The target was a putative DNA-binding protein from Alphaportoglobovirus: MVGVLQFFNPESFVLTYIVKYEGLPVTEIFKKLNEEVKMDFSEFNEIIQLLIQQGFVSIRDDAKLFITDDGEKRDFALYLQVAVALYLRLMKNERL

The starting binder was a nanobody (VHH) of 112 residues: EVQLVESGGGLVQAGGSLRLSCVASGITISNDPLAWYRQPPGNERDWVATIFDEYAYYADSVKGRFTVSRDNAKNTLYLQMNSLEPEDTATYYCWDQDNKIWGQGTLVTVSS

Co-folded model of the target and the binder:
């Protein structure tokens, strides 16, 4: 399992949703995520706590989640890895 | 009719403890994110704590001193306040995030 699936580990996936919905409460971001991927809140909260511990995410007023500078750089790097992987696969399909 | 009613406020000396209750009627609150806010005299409402299911989140100013909890059988939200300081003097409100409903508030006065 290389490339795209390694890029979309649970922590990276949750971080992407926090970036997208920055400033919403923990529970609202979970609702947005749970519309597309089935994840229980226990797992989501464990990942949130890990991201806070790593310094990628902060929690503030009304239990709202915000991305830090380190978290923004982390999310962007992961996004580029996915975009490159998808581009390479498209080029492969066009040559078949 | 949907209502949130706070109780348990009063006068307490610095260093003391107090437990606030917020009883909901007209709704079942077990699935809602619930919060405590406080409004010091002459100031804006400040977030204190939020609980969803068993998961609790706190403002830095109260972390380690306050504990939010919920009793679903009694449809009640609690705030246990320990090591109270005069800066904790405020009207305390409960808030249901999903239903967008405030309680009427209960006054806590912490004297030196």
């Amino acid at each position: 399992m290389v490339g795209v699936l390694q890029f979309f580990n649970p922590e990276s996936f949750v971080l992407t949703y926090i970036v997208k919905y920055e400033g919403l409460p923990v529970t609202e971001i979970f609702k947005k995520l749970n519309e597309e991927v089935k994840m229980d809140f226990s797992e989501f909260n464990e990942i949130i706590q890990l991201l806070i511990q790593q310094g990628f995410v902060s929690i503030r007023d009304d239990a709202k989640l915000f991305i830090t500078d380190d978290g923004e750089k982390r999310d962007f790097a992961l996004y580029l890895q996915v975009a490159v992987a998808l581009y390479l696969r498209l080029m492969k399909n066009e040559r078949l | 009719e949907v209502q949130l009613v706070e109780s348990g406020g009063g006068l307490v000396q610095a260093g003391g403890s107090l437990r606030l209750s917020c009883v909901a009627s007209g709704i079942t609150i077990s699935n809602d994110p619930l919060a405590w806010y406080r409004q010091p005299p002459g100031n804006e409402r400040d977030w204190v704590a939020t609980i969803f299911d068993e998961y609790a989140y706190y403002a830095d100013s109260v972390k380690g001193r306050f504990t939010v909890s919920r009793d679903n059988a009694k449809n009640t939200l609690y705030l246990q306040m320990n090591s109270l300081e005069p800066e904790d003097t405020a009207t305390y409100y409960c808030w249901d995030q999903d239903n967008k409903i405030w309680g009427q508030g209960t006054l806590v006065t912490v004297s030196s």

The site combined helical target residues, including T27, E28, F41, S42 and N45, with the loop residue P25 and a strand-and-loop stretch from I59 to A63. The nanobody met it mainly through CDR2, CDR3 and the framework residues Y37 and W47. Numbering is sequential along each chain and follows no antibody scheme. All structures and binding changes here were computed, and none was observed experimentally. Each trial modified the working design, the best sequence up to that point.

## Trial 1: T50V/Q97N/D98N

T50V/Q97N/D98N reduced predicted binding. T50 in CDR2 had rested against target A63. In CDR3, Q97 had touched target P25 and hydrogen-bonded to target T27, while D98 had formed a salt bridge with target K31. The variant could not be placed reliably, and the effects of the lost hydroxyl, shorter amide and missing charge could not be separated.

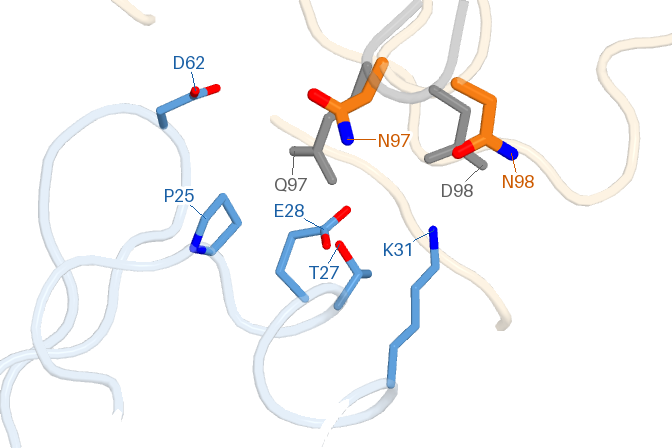
Q97N/D98N overlaid on the earlier pose near target P25, T27, E28 and K31, with old side chains gray, new ones orange and target residues blue. Here and below, any dashes link polar atoms that lie close in one sampled model; the description keeps to bonds found in a majority of the models.

## Trial 2: F52I/Y55T

F52I/Y55T was inferior by the score. Both CDR2 rings had lain against target F41, with F52 also reaching target T27, and Y55 reaching target S42 and N45. Smaller, branched side chains probably covered this helical surface less well, although no dependable pose emerged to show it.

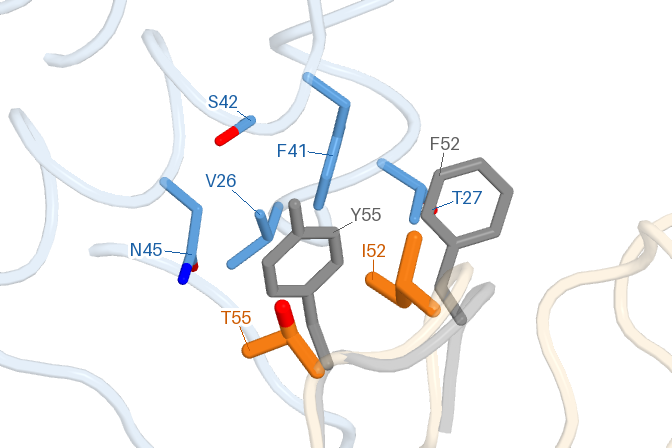
F52I/Y55T overlaid on the earlier pose, beside target T27, F41, S42 and N45.

## Trial 3: T50N/F52S

With T50N/F52S, computed binding went down. Serine removed the ring that had met target T27 and F41, and asparagine put a more polar group where threonine had met target A63. Lost nonpolar packing was a plausible cause, but the new contacts were uncertain.

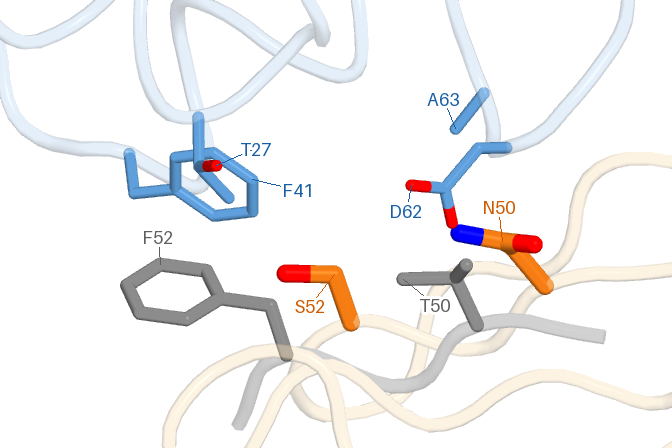
T50N/F52S with target T27, F41, D62 and A63.

## Trial 4: Y55E

Y55E alone was predicted to diminish binding, and it left the binder's placement unclear. A flexible carboxylate was probably a poor substitute for a ring against target F41, since charged groups are costly to withdraw from water.

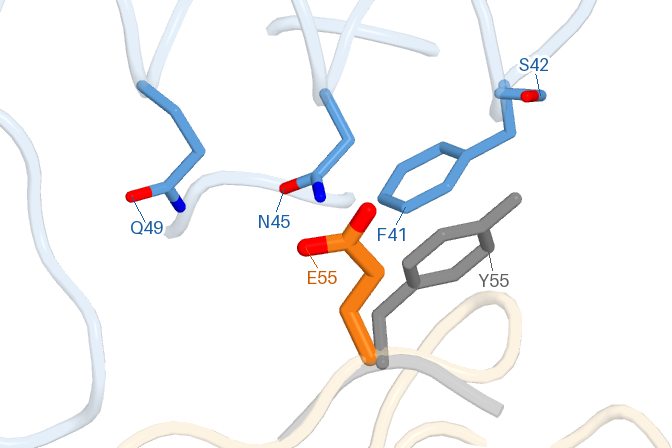
Y55E overlaid on the earlier pose, near target F41, S42 and N45.

## Trial 5: Y55F

Y55F left predicted binding essentially unchanged. Phenylalanine lay against target F41, S42 and N45 just as tyrosine had. Together with Y55E, this suggested that the ring mattered and the hydroxyl added little. The working design kept tyrosine.

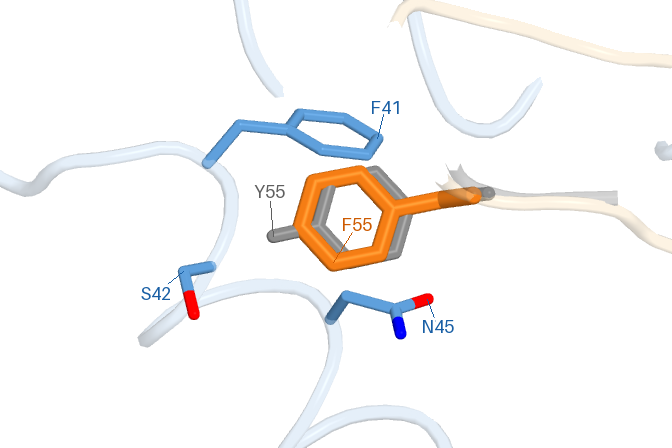
Y55F with target F41, S42 and N45.

## Trial 6: T50D/Y55L/Y57H

T50D/Y55L/Y57H made the nanobody less likely to bind, by the model. Y57 in CDR2 had spanned two parts of the site, hydrogen-bonding to target N45 and resting on target I59 and A63. The variant shrank that ring, removed the one at position 55 and introduced an acid near target D62. Any of these could have hurt, and there was no trustworthy pose to distinguish them.

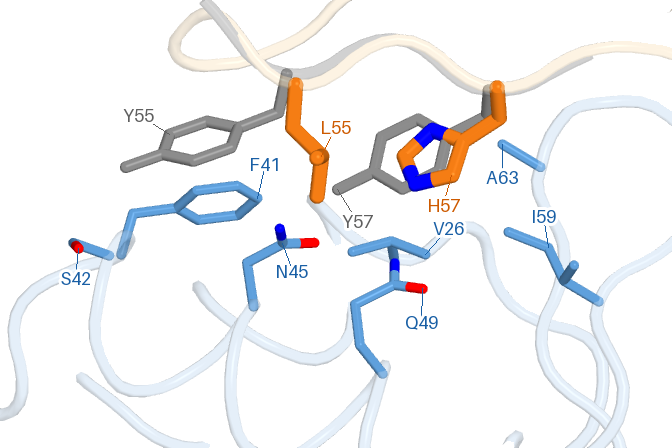
Y55L/Y57H overlaid on the earlier pose, near target F41, N45, I59 and A63.

## Trial 7: Y55G/D98T

Y55G/D98T lowered computed binding. Glycine left no side chain to cover target F41, and threonine could not keep the salt bridge to target K31. The new arrangement was unresolved, though the result fitted a preference for a ring at binder position 55. The starting sequence remained the working design.

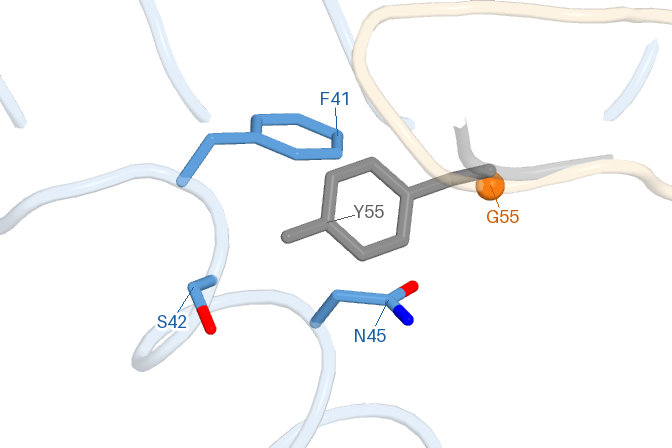
Y55G overlaid on the earlier pose, beside target F41, S42 and N45.

## Trial 8: D98Y

D98Y improved predicted binding and entered the working design. The aspartate had paired with target K31 but had also sat near the like charge of target E28. Tyrosine only grazed target T27, E28 and K31. Elsewhere, hydrogen bonds appeared from binder Y37 to target D61, and from binder T50 and Q97 to target D62.

The gain therefore seemed to owe less to tyrosine packing than to relief of repulsion and a better fit nearby. A salt bridge can be worth giving up when the same charge also faces an unfavorable neighbor.

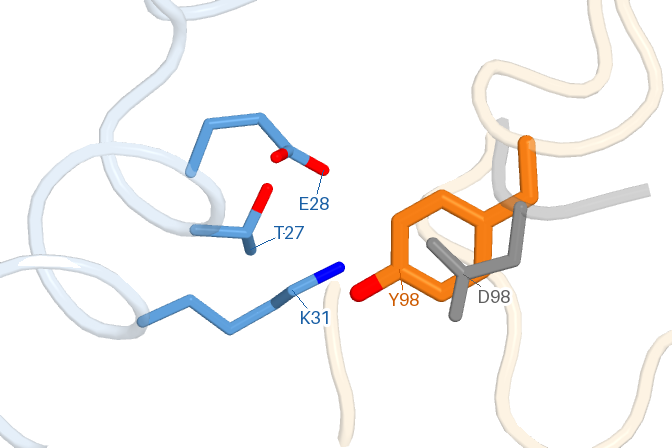
D98Y with target T27, E28 and K31.

## Trial 9: F52Y/Q97R

F52Y/Q97R was superior by the score, and both substitutions were carried forward. Y52 covered target T27 and F41 as phenylalanine had. R97 kept the glutamine's contact with target P25 and its hydrogen bond to target T27. Where glutamine had hydrogen-bonded to target D62, arginine formed both a salt bridge and a bond to that residue's backbone, although binder W95 lost its own hydrogen bond there.

Arginine's long, positive side chain, with several hydrogen-bond donors, appeared well suited to this acidic loop. This trial alone could not divide the credit between the substitutions.

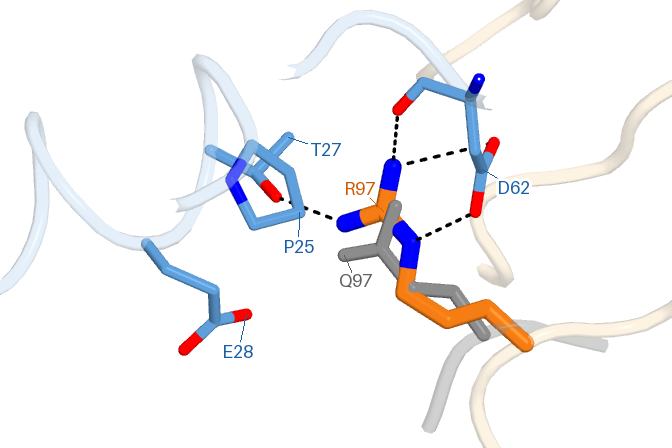
Q97R with target P25, T27, E28 and D62.

## Trial 10: P33V/E54K/A56G

P33V/E54K/A56G was predicted to boost binding and became the working design. None of the replaced residues had been in steady contact with the target in the preceding design. Afterward, V33 in CDR1 brushed target T27 and D62, G56 in CDR2 brushed target Q49, and K54 made no lasting contact.

Such light contacts did not explain the gain. Altered loop flexibility or a more positive charge facing an acidic site may have contributed.

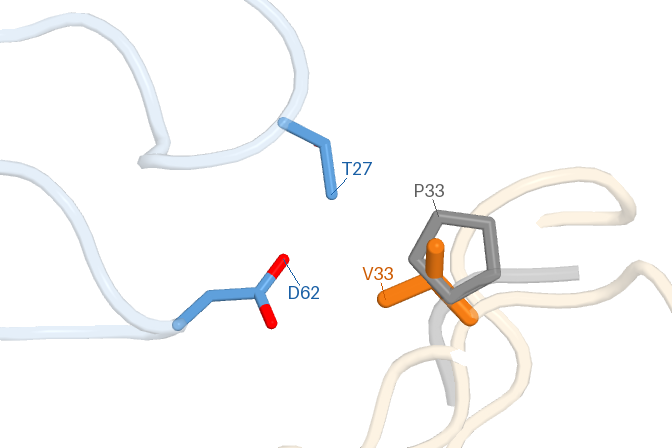
P33V with target T27 and D62.

## Trial 11: A35P/Y57F

After A35P/Y57F, computed binding went down sharply, and no reliable pose was found. A35 had only skimmed target D62, but proline lacks a backbone NH and may have distorted the binder's fold. Phenylalanine removed the hydroxyl that presumably linked Y57 to target N45. Either substitution, or both, could have been responsible.

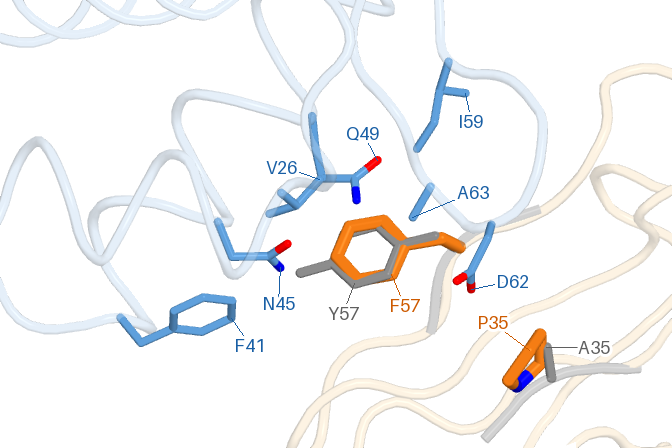
A35P/Y57F overlaid on the earlier pose, near target V26, N45, I59, D62 and A63.

## Trial 12: Y58A/R97Q

Y58A/R97Q was far inferior by the score. Binder position 58 lightly touched target I59 with either side chain. Q97, however, held none of the arginine's contacts with target P25, T27 and D62. Binder Y37 switched its hydrogen bond from target D61 to D62, T50 lost its bond to target D62, and W47 came off target I59. These changes pointed toward R97Q without isolating it.

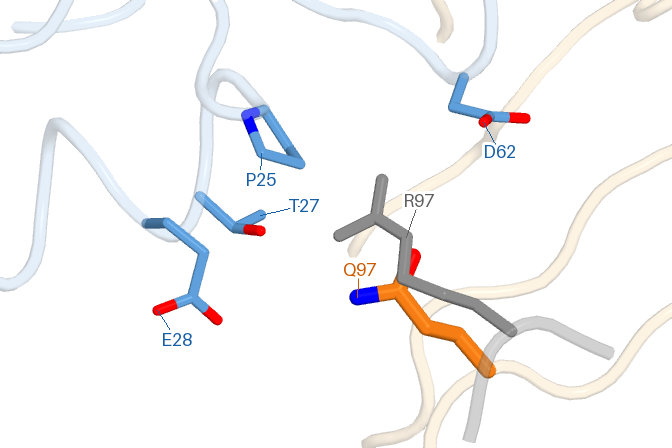
R97Q with target P25, T27, E28 and D62.

## Trial 13: T28D

T28D made no appreciable difference to predicted binding and was not kept. This CDR1 position had no persistent target contact before or after, which probably explained why an added negative charge was tolerated.

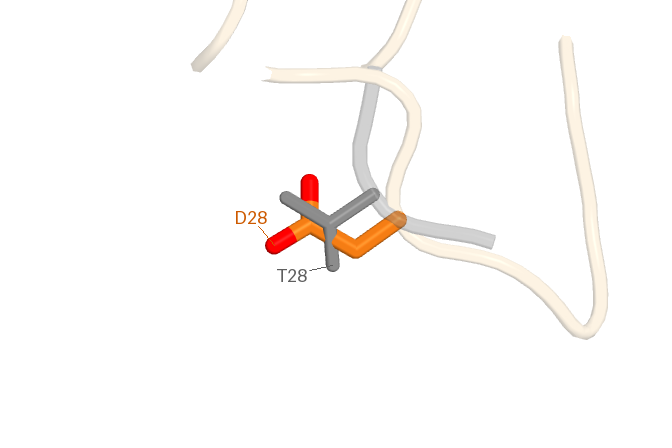
T28D, with no target residue close enough to be drawn.

## Trial 14: Y52F/R97Q

Y52F/R97Q left the design much less likely to bind, by the model. F52 preserved the packing against target T27 and F41, whereas Q97 retained only a glancing contact with target P25. Binder Y37 again moved from target D61 to D62, and binder T50 lost its hydrogen bond. The missing arginine seemed a likelier cause than the missing hydroxyl.

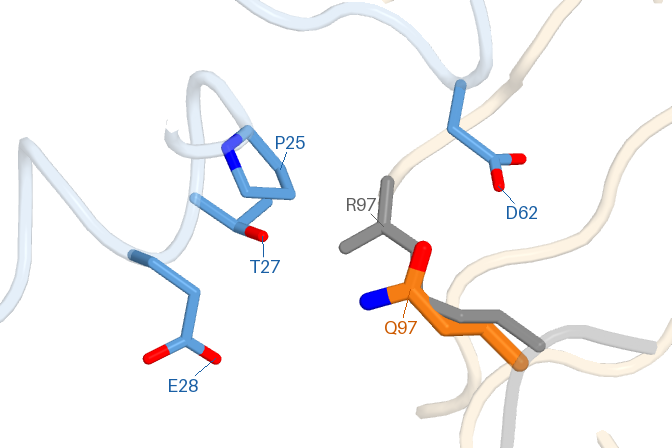
R97Q beside target P25, T27, E28 and D62.

## Trial 15: R97Q

R97Q by itself greatly reduced predicted binding. Glutamine scarcely reached target D62, and the salt bridge, the backbone bond and the contacts with target P25 and T27 disappeared. Binder Y37 and T50 changed as in the previous trial.

This isolated the arginine's contribution and suggested that it also held neighboring contacts in place. Glutamine had reached target P25 and T27 in the starting design, so its contacts apparently depended on the surrounding sequence.

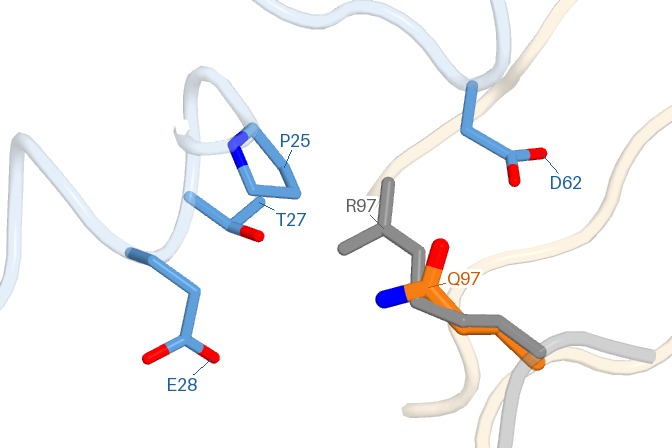
R97Q near target P25, T27, E28 and D62.

## Trial 16: G56A/Y58F/R97Q

G56A/Y58F/R97Q was predicted to diminish binding severely. Binder positions 56 and 58 kept their faint contacts with target Q49 and I59, respectively. Q97 merely brushed target P25 and D62, and the hydrogen bonds from binder Y37 to target D61 and from binder T50 to target D62 were lost. Since R97Q alone had produced a large drop, little could be concluded about its companions.

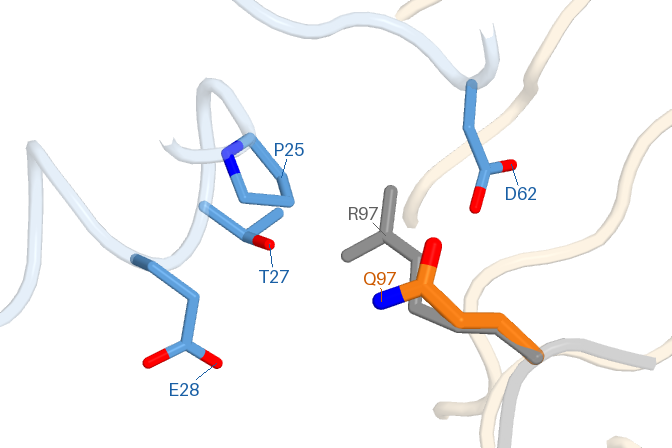
R97Q alongside target P25, T27, E28 and D62.

## The resulting design

The best design came from trial 10 and carried P33V/F52Y/E54K/A56G/Q97R/D98Y: EVQLVESGGGLVQAGGSLRLSCVASGITISNDVLAWYRQPPGNERDWVATIYDKYGYYADSVKGRFTVSRDNAKNTLYLQMNSLEPEDTATYYCWDRYNKIWGQGTLVTVSS

Its predicted binding was far better than that of the starting nanobody, and its interface was modelled with moderate confidence.

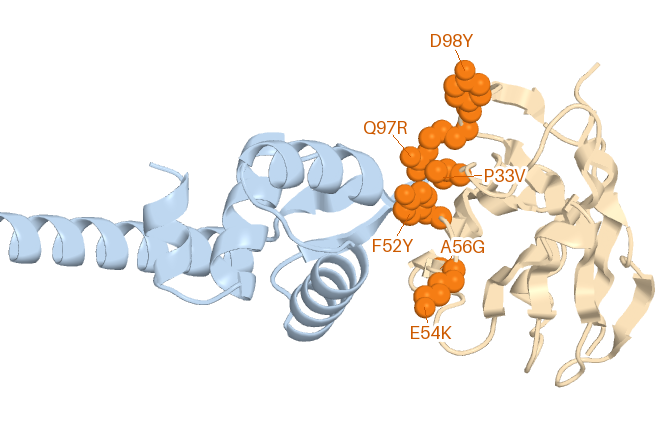
The whole final complex, with the target pale blue, the binder pale orange and side chains that differ from the start as orange spheres.

## What this target wanted

The predictions most clearly favored arginine at binder position 97, linking target P25 and T27 to the acidic D62. Binder Y37 and T50 supplied hydrogen bonds to target D61 and D62, while W47 covered target I59 through A63. Y37 and W47 were never varied, and T50 was changed only in combinations, all unfavorable.

In CDR2, the predictions favored aromatic rings at positions 52, 55 and 57. Tyrosine and phenylalanine packed alike against target F41 at the first two, while tyrosine at 57 also hydrogen-bonded to target N45. At binder position 98, neutral tyrosine was preferred to aspartate near target E28.

The clearest choices to avoid, by the model, were glutamine at 97 and acids at 55 or 98. Smaller replacements for the CDR2 rings, and A35P with Y57F, were also disfavored, although that evidence came only from combined substitutions.